# Designing a minibinder for a TonB C-terminal domain-containing protein

The target is a bacterial TonB C-terminal domain-containing protein.

Target sequence: MKRVYLILTMITILTFTGCTTTKSSHKFIKKAEDLPIDFSIVEKKPEMVGGMRSLYKRVIYPDSALNEGINGKVILEFICSKTGKPTKIKILYENPKGFGFGKASISALEKCNFKPGVHNGKPVSVITRLPIRFVAK

Starting binder sequence: QEERERAELTAKLEELVKEADPETARLMRREMKSMNARELRNFYLELKDMPPSMREFGVRPWIPADELEQQ

Predicted structure:
């Protein structure tokens, strides 16, 4: 078994307040600044490189659903890192289950890159929720 | 009541759909015709804060345009 499977994605360093002295409140400010920002409030949203078509070209419609003409919807939640990598991908919603819509969505998203979100003039990690609809016709 | 809400949501969505490329806009409009008010509301909420490049609709198998019209 491999001992090294952890992807230490990063150094997410982000401390900026102009001319602030961060020494006395450093730990609190660092914790707040290290937290990912919600997509709805970030000033500049992360954008997928190549647009959503980049994701859709990578998604494989599950054959079991396609053969039955079954549509699907998946909502993925992930953190779009300061470098534009999707991390900590979770399935928030998958309907119907049991056809592989969620797995197909994750596999495609993992191969995508983003322009990172920007907040207060700096790249930031963003909590991103991405609806992915599957339409058999 | 629901018909009024559907009409309002369709109008709000159309303002976003007009910004999409023509093929995406056509597909969005087609799917919107089969959505009830709740579905339209959820669709609007999914799109309203997204940049235009993120406003795409639907993973599909490849279907030639003439097959789509044949339905």
């Amino acid at each position: 078994m491999k001992r090294v499977y952890l992807i230490l994605t990063m150094i997410t360093i982000l401390t900026f307040t102009g001319c602030t002295t961060t020494k006395s409140s450093h730990k609190f400010i660092k914790k707040a600044e290290d937290l990912p920002i919600d997509f709805s409030i970030v000033e500049k949203k992360p954008e997928m490189v190549g647009g959503m078509r980049s994701l859709y070209k990578r998604v494989i419609y599950p054959d079991s659903a396609l053969n039955e003409g079954i549509n699907g919807k998946v909502i993925l939640e992930f953190i779009c890192s300061k470098t534009g990598k999707p991390t900590k991908i979770k399935i928030l919603y998958e309907n119907p289950k049991g056809f592989g819509f969620g797995k197909a969505s994750i596999s495609a998203l993992e191969k995508c890159n983003f322009k990172p979100g920007v907040h207060n003039g700096k790249p930031v990690s963003v909590i991103t929720r991405l609806p992915i609809r599957f339409v058999a016709k | 009541q629901e018909e009024r809400e559907r009409a309002e949501l369709t109008a709000k969505l159309e303002e976003l759909v007009k910004e999409a490329d023509p093929e995406t806009a056509r597909l969005m409009r087609r799917e919107m015709k089969s959505m009830n008010a709740r579905e339209l509301r959820n669709f609007y909420l999914e799109l309203k804060d997204m940049p235009p490049s993120m406003r795409e609709f639907g993973v599909r198998p490849w279907i030639p345009a003439d097959e789509l019209e044949q339905q």

Every structure and binding effect described here is computed, and nothing has been measured.

## The binder's long loop and the helices before it

Q: The starting binder has no reliable placement on the target, so its contacts are unknown. What happens with E31Q in its second helix and E56M in its long loop?

A: The pair is predicted to weaken binding. Both swaps remove a negative charge, but the mutant cannot be placed reliably either, so no contact explains the result.

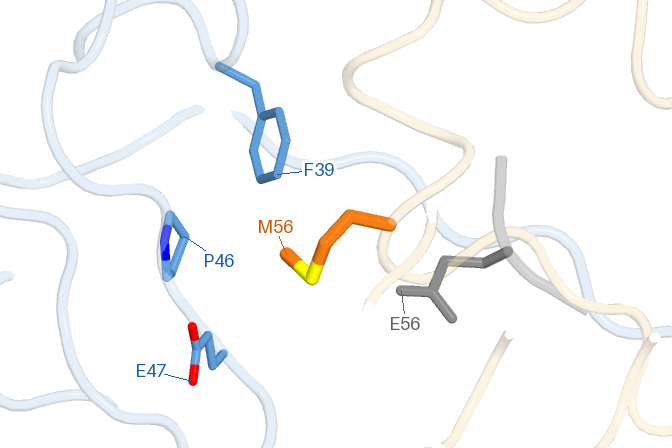
E56M near target Phe39, Pro46 and Glu47, with the old binder overlaid on the new pose; the old side chain is gray, the new one orange and target residues blue. The close-ups each come from a single predicted structure, whose polar contacts are dashed; the text follows the consensus of the predictions, so the two can differ.

Q: Binder Glu46, in the third helix, also has no known partner. How does E46V fare?

A: This mutant is less likely to bind, by the model. Its position remains unresolved, although valine's poor fit in helices may contribute.

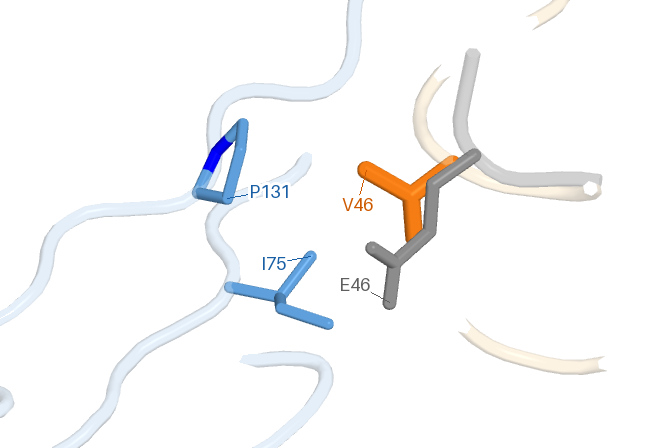
E46V near target Ile75 and Pro131, with the old binder overlaid on the new pose.

Q: What about S53N with I63L, at two binder loop positions whose contacts are unknown?

A: Binding is predicted to weaken. With no trustworthy pose and two simultaneous swaps, neither can be singled out.

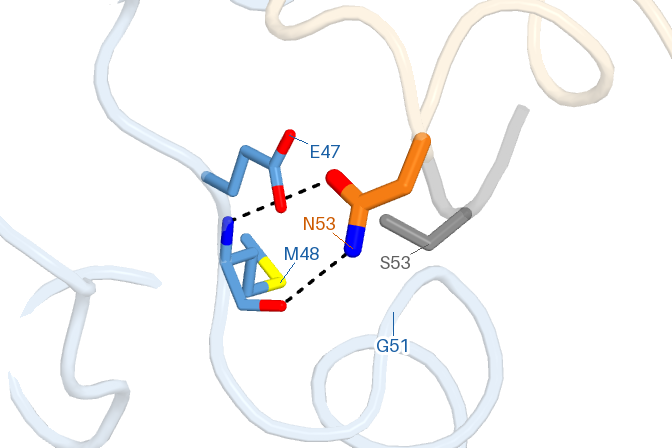
S53N beside target Glu47, Met48 and Gly51.

Q: F57G strips the ring from binder Phe57, another loop residue without an assigned partner. What follows?

A: The swap is predicted to weaken binding. The complex is still undefined, so the loss of a useful packing surface is only a guess.

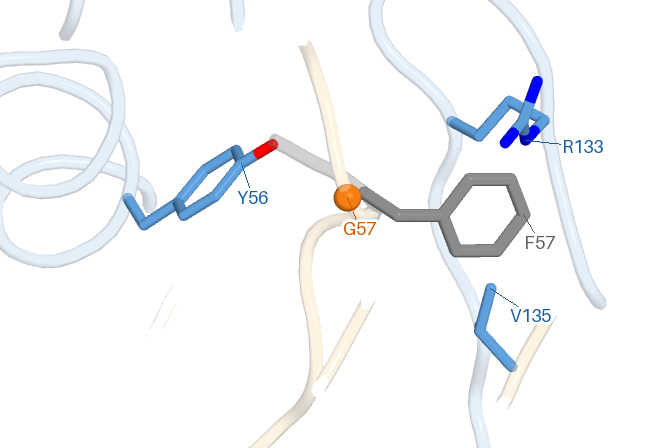
F57G with target Tyr56, Arg133 and Val135.

Q: In the same unplaced binder loop, D49E lengthens an acid and E56V replaces one with a branched hydrophobic group. Does that help?

A: By the model, the mutant is less likely to bind, and the starting design remains the incumbent. No dependable contacts emerge to say why.

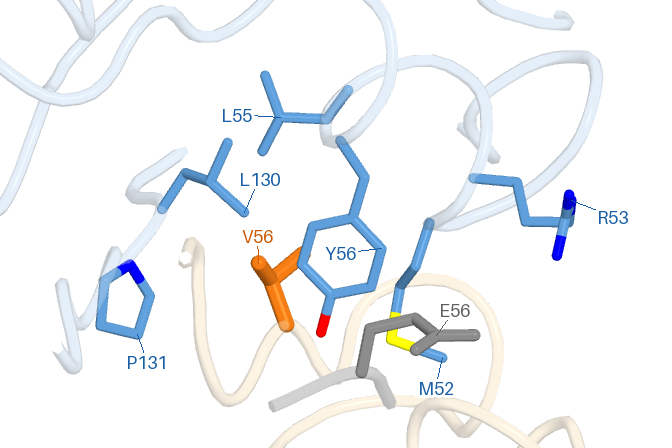
E56V near target Met52, Arg53, Tyr56 and Pro131.

Q: What if binder Glu56, its contacts still unknown, loses its side chain altogether through E56G?

A: This swap is predicted to strengthen binding, and the mutant becomes the incumbent. The binder now has a credible pose, with Gly56 just grazing target Met52 and Tyr56. Since glycine offers so little contact itself, its small size or backbone freedom probably lets the loop settle, which methionine and valine may not allow.

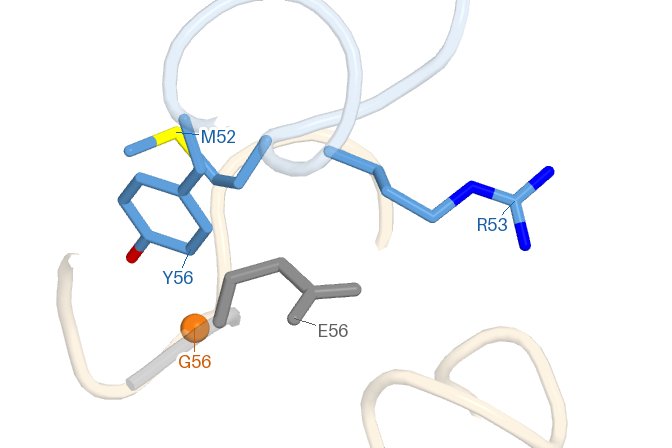
E56G beside target Met52, Arg53 and Tyr56.

## The margins of the interface

Q: Binder Asn42 in the third helix and Ile63 in the loop make no lasting contact with the target. What do N42D and I63L do together?

A: They make the design more likely to bind, by the model, and both are kept. Neither new residue holds on to the target, but binder Phe57 now rests against target Arg53. The effect seems indirect and cannot be credited to either swap alone.

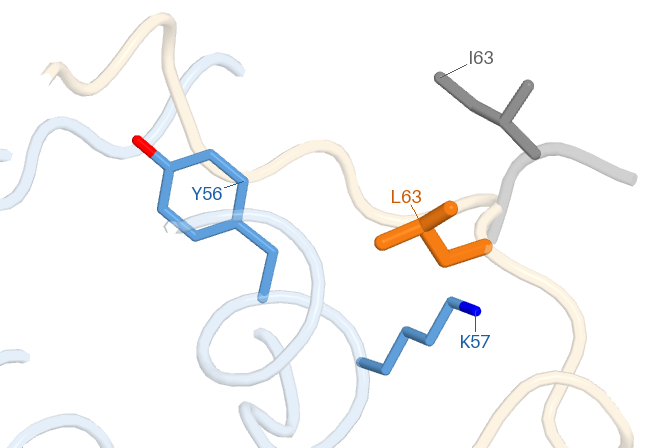
I63L with target Tyr56 and Lys57.

Q: Binder Glu67, in the fourth helix, likewise has no regular partner. Does shortening it with E67D matter?

A: It is predicted to weaken binding greatly. Asp67 finds no partner either, yet binder Arg60 loses its packing against target Val135. A conservative swap outside the interface may thus shift how the loop lies.

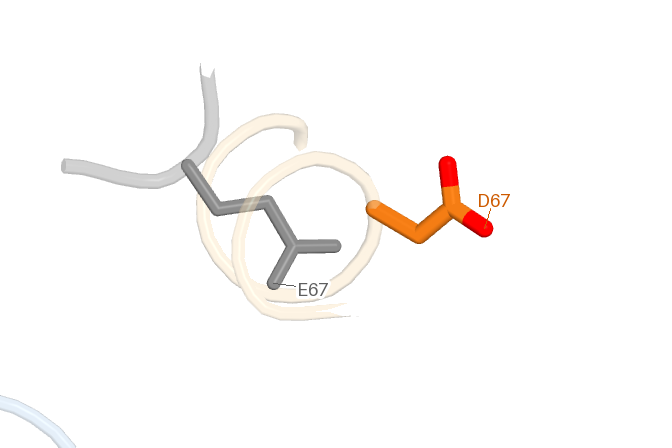
E67D, with the old binder overlaid on the new pose and no target residue near enough to draw.

Q: Binder Arg55, in the loop, only brushes target Met52. What comes of R55H?

A: The mutant is less likely to bind, by the model. His55 keeps the light touch, binder Thr24 gains a hydrogen bond to target Arg53, and binder Met50 moves from target Phe39 to Pro131. The new contacts apparently do not repay the rearrangement.

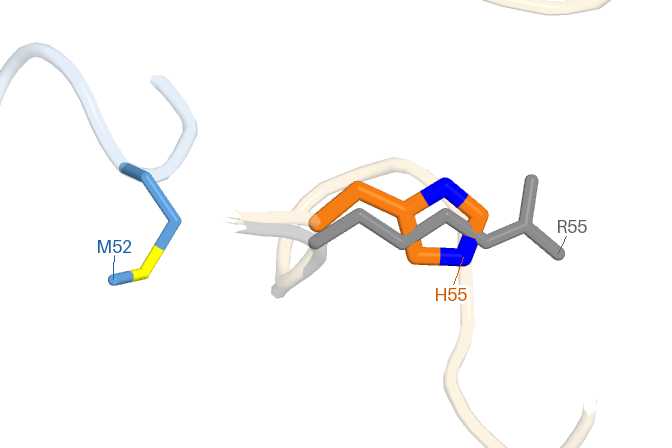
R55H beside target Met52.

## Around the target's aromatic residues

Q: Binder Glu23, in the second helix, lies against target Arg53, and binder Met50, in the loop, against target Phe39. How do E23D and M50N fare?

A: Predicted binding weakens sharply, and the binder no longer has a reliable pose. Polar asparagine is probably a poor substitute for methionine against an aromatic ring, though the shorter acid at position 23 could also be responsible.

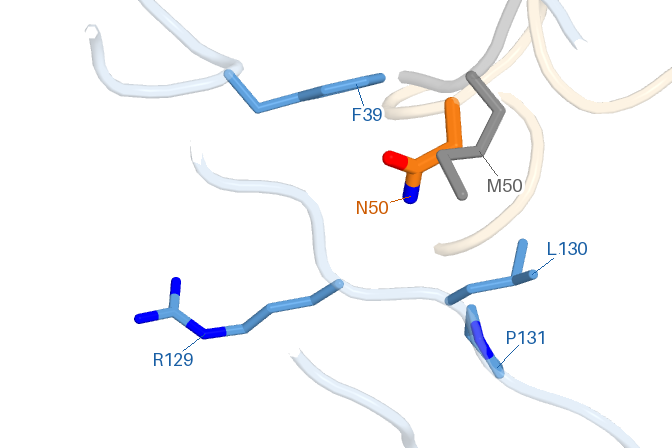
M50N near target Phe39, Arg129 and Pro131, with the mutant overlaid on the earlier pose.

Q: Binder Pro61, in the loop, nestles among target Tyr61, Leu66 and Ala136. What if P61F is combined with E23R, which reverses the charge beside target Arg53?

A: By the model, this mutant is far less likely to bind. Its placement becomes uncertain. Phenylalanine may be too bulky for proline's niche, the new arginine may repel target Arg53, or both.

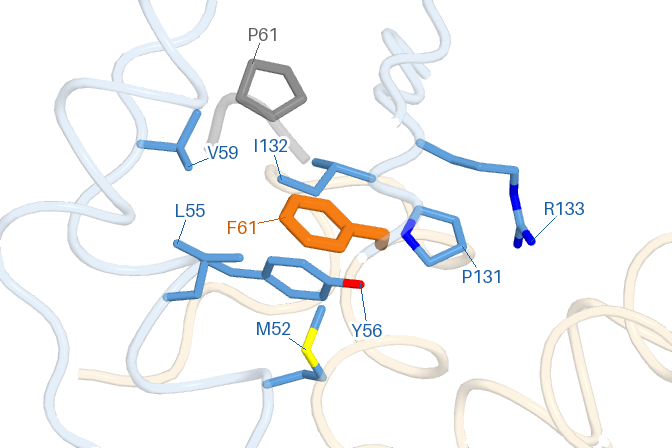
P61F near target Tyr56, Val59 and Ile132, with the mutant overlaid on the earlier pose.

Q: Binder Phe57 leans on target Arg53 and Tyr56, and its backbone hydrogen-bonds to the latter. What does adding a hydroxyl with F57Y do?

A: It is predicted to strengthen binding, giving a new incumbent. Tyr57 keeps the packing and backbone bond with target Tyr56 but no longer leans on Arg53. A more polar ring may suit this spot, though no new contact accounts for the gain.

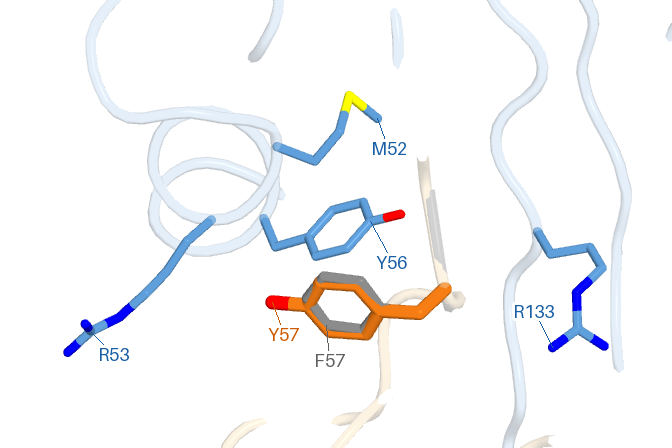
F57Y among target Met52, Arg53, Tyr56 and Arg133.

## The target backbone near Met48 and the surface around Arg133

Q: Binder Ser53, in the loop, hydrogen-bonds to the backbone of target Met48, while its own backbone pairs with that of target Met52. What does S53N do on its own?

A: The swap is predicted to weaken binding. Asn53 keeps the Met52 bond but trades the Met48 bond for one to target Glu47, and presses against target Glu47 and Gly51. Serine's short hydroxyl side chain probably fits this stretch of backbone better.

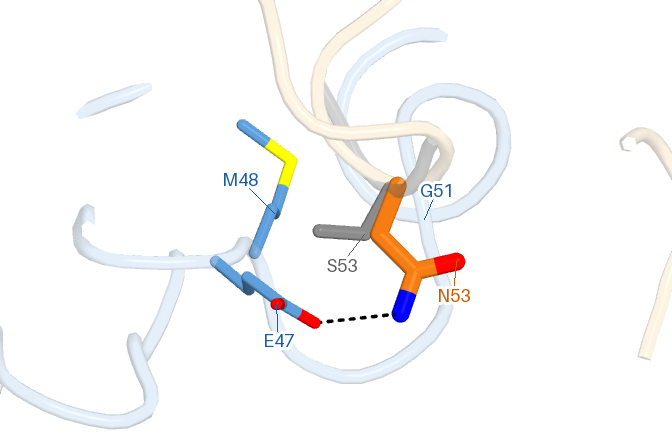
S53N with target Glu47, Met48 and Gly51.

Q: Binder Ser34, in the second helix, has no stable target contact. What happens when S34R accompanies the same S53N swap?

A: The mutant is much less likely to bind than the incumbent, by the model. Arg34 finds no lasting partner, Asn53 again turns to target Glu47, and binder Tyr57 loses its hold on target Tyr56. That loss may explain the larger penalty.

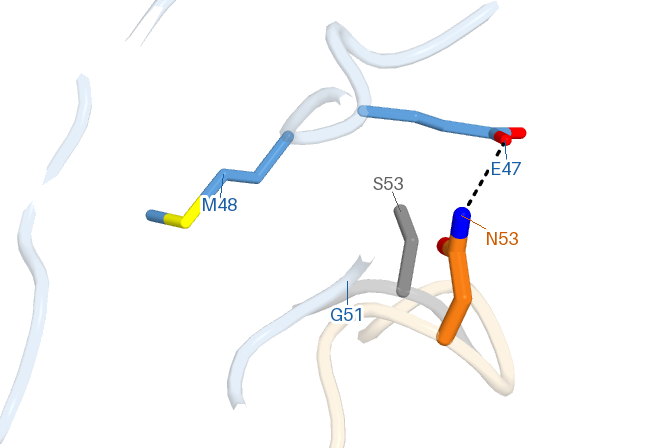
S53N in the mutant also carrying S34R, near target Glu47, Met48 and Gly51.

Q: Binder Met35, just past the second helix, skims target Arg133. How does S34R fare when paired with M35N?

A: This pair is predicted to strengthen binding, and both swaps join the incumbent. Arg34 packs against target Val135 despite the nearby positive charge of target Arg133, which Asn35 still skims. Binder Glu23 also gains a salt bridge to target Arg53. These gains plausibly outweigh the repulsion, but neither swap is tested alone, and any benefit of Arg34 seems to depend on its company.

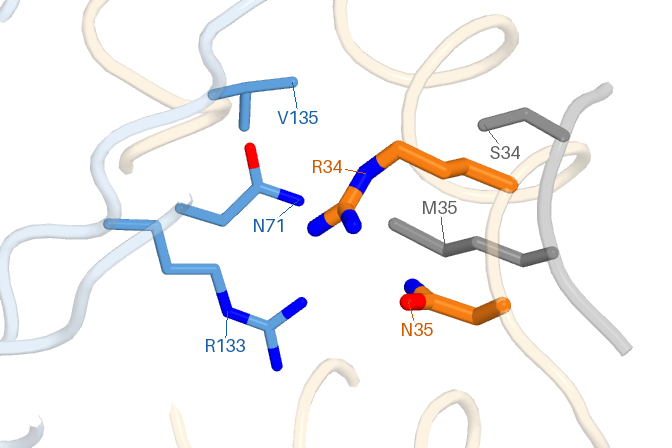
S34R and M35N near target Asn71, Arg133 and Val135.

Q: Binder Arg34 now sits on target Val135 near Arg133, and binder Arg55 lightly touches target Met52. What if R34M and R55Q remove both binder charges?

A: Binding is predicted to weaken severely, and no dependable pose remains. Any relief from repulsion appears insufficient. Either arginine's reach or charge might matter, and this mutant cannot separate them.

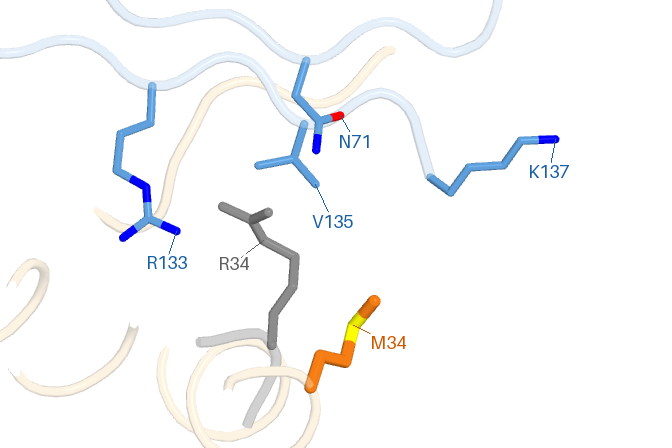
R34M near target Asn71, Arg133, Val135 and Lys137.

Q: Binder Gly56 grazes target Met52 and Tyr56, while binder Tyr57 packs and hydrogen-bonds with that same tyrosine. What happens when G56E and Y57F restore the starting residues?

A: The design becomes far less likely to bind, by the model. Both restored residues bond through their backbones to target Tyr56, but the Phe57 ring moves to target Arg133. Binder Glu31, Ser53 and Met54 gain contacts with target Arg133, Glu47 and Met48, respectively, while binder Glu23 loses its salt bridge and Arg34 leaves target Val135. The binder seems to sit differently, and the outcome agrees with the earlier single swaps at these positions.

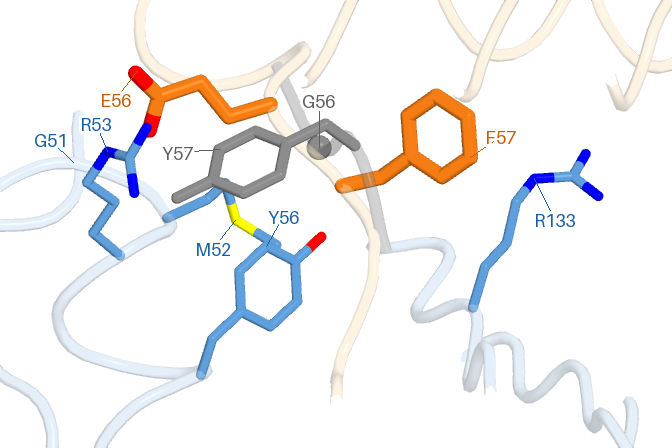
G56E and Y57F near target Met52, Arg53, Tyr56 and Arg133.

Q: Binder Ser53 still bonds to the target backbone at Met48 and Met52. How does the long, charged side chain of S53R fare?

A: It is predicted to weaken binding greatly, leaving the binder without a convincing placement. Together with the asparagine result, this suggests a tight site that favors a small hydrogen-bonding residue.

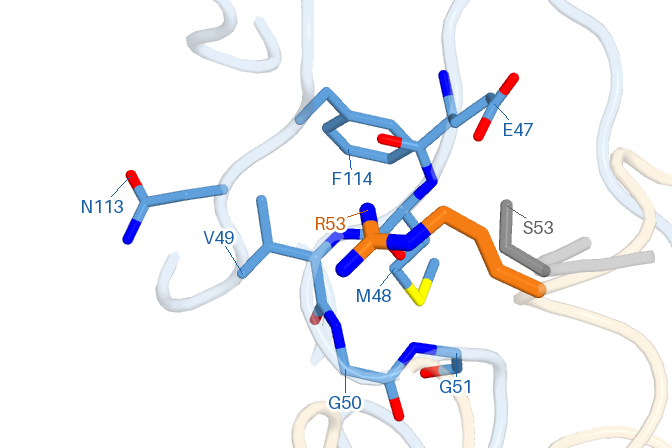
S53R near target Glu47, Met48, Gly51 and Phe114, with the mutant overlaid on the earlier pose.

Q: Binder Phe43, in the third helix, rests against target Arg133. What does F43E do by offering that arginine an opposite charge?

A: By the model, the mutant is far less likely to bind. Glu43 packs against target Arg133 and forms a salt bridge with it, but binder Glu31 loses its own bridge there. Binder Arg34 also leaves target Val135, although binder Met54 gains contact with target Met48. The new acid probably competes for an arginine that already has partners.

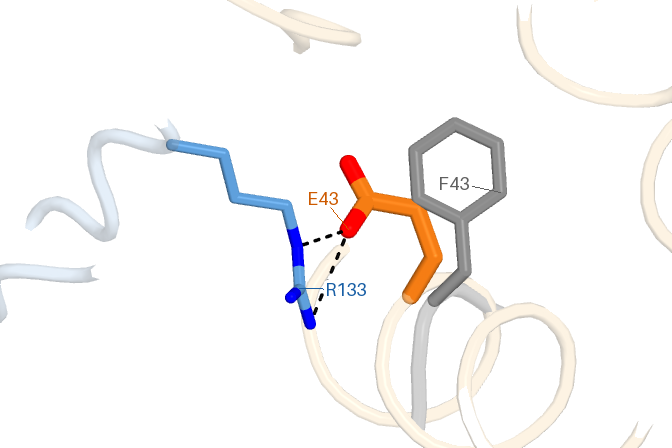
F43E beside target Arg133.

## The whole interface

The best design overall carries S34R, M35N, N42D, E56G, F57Y and I63L. By the model, it is far more likely to bind than the start, and its interface is predicted with confidence.

Final binder sequence: QEERERAELTAKLEELVKEADPETARLMRREMKRNNARELRDFYLELKDMPPSMRGYGVRPWLPADELEQQ

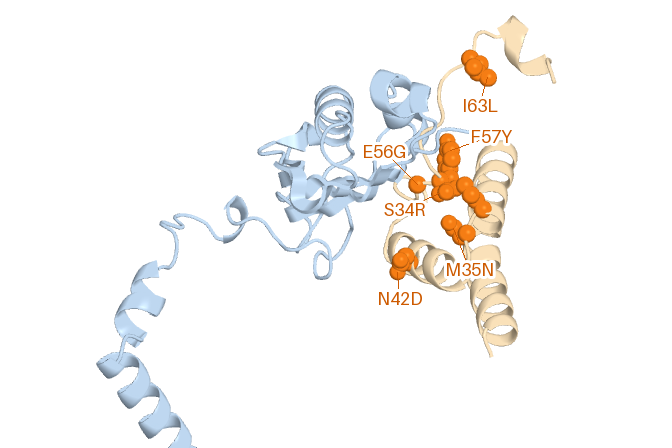
The final complex, with the target pale blue, the binder pale orange and side chains that differ from the start as orange spheres.

The predictions favor a binder loop that combines hydrophobic packing with backbone hydrogen bonds. Binder Met50, Pro51 and Met54 gather around target Phe39. Binder Val59 pairs with the backbone of target Arg133 and Val135, Arg60 lies on target Val135, and Pro61 fits against target Tyr61, Leu66 and Ala136. These roles rest mainly on modelled contacts. Single swaps support a small serine at binder position 53, glycine at 56 and tyrosine at 57, against target Tyr56.

From the binder's helices, the favored design presents acids to the target's basic residues: Glu23 to Arg53, Glu31 to Arg133, and Glu46 to Lys73 and Arg133. Binder Phe43 lays a ring against target Arg133, and binder Arg30 bonds to the backbone of target Lys137. Binder Arg34, accompanied by Asn35, reaches target Val135.

The predictions disfavor larger residues at binder position 53, an acid at 43, histidine at 55 and aspartate at 67. Less certainly, because the swaps come in pairs, they also argue against a polar residue at 50, a bulky ring at 61, shortening or reversing the acid at 23, and removing the arginines at 34 and 55.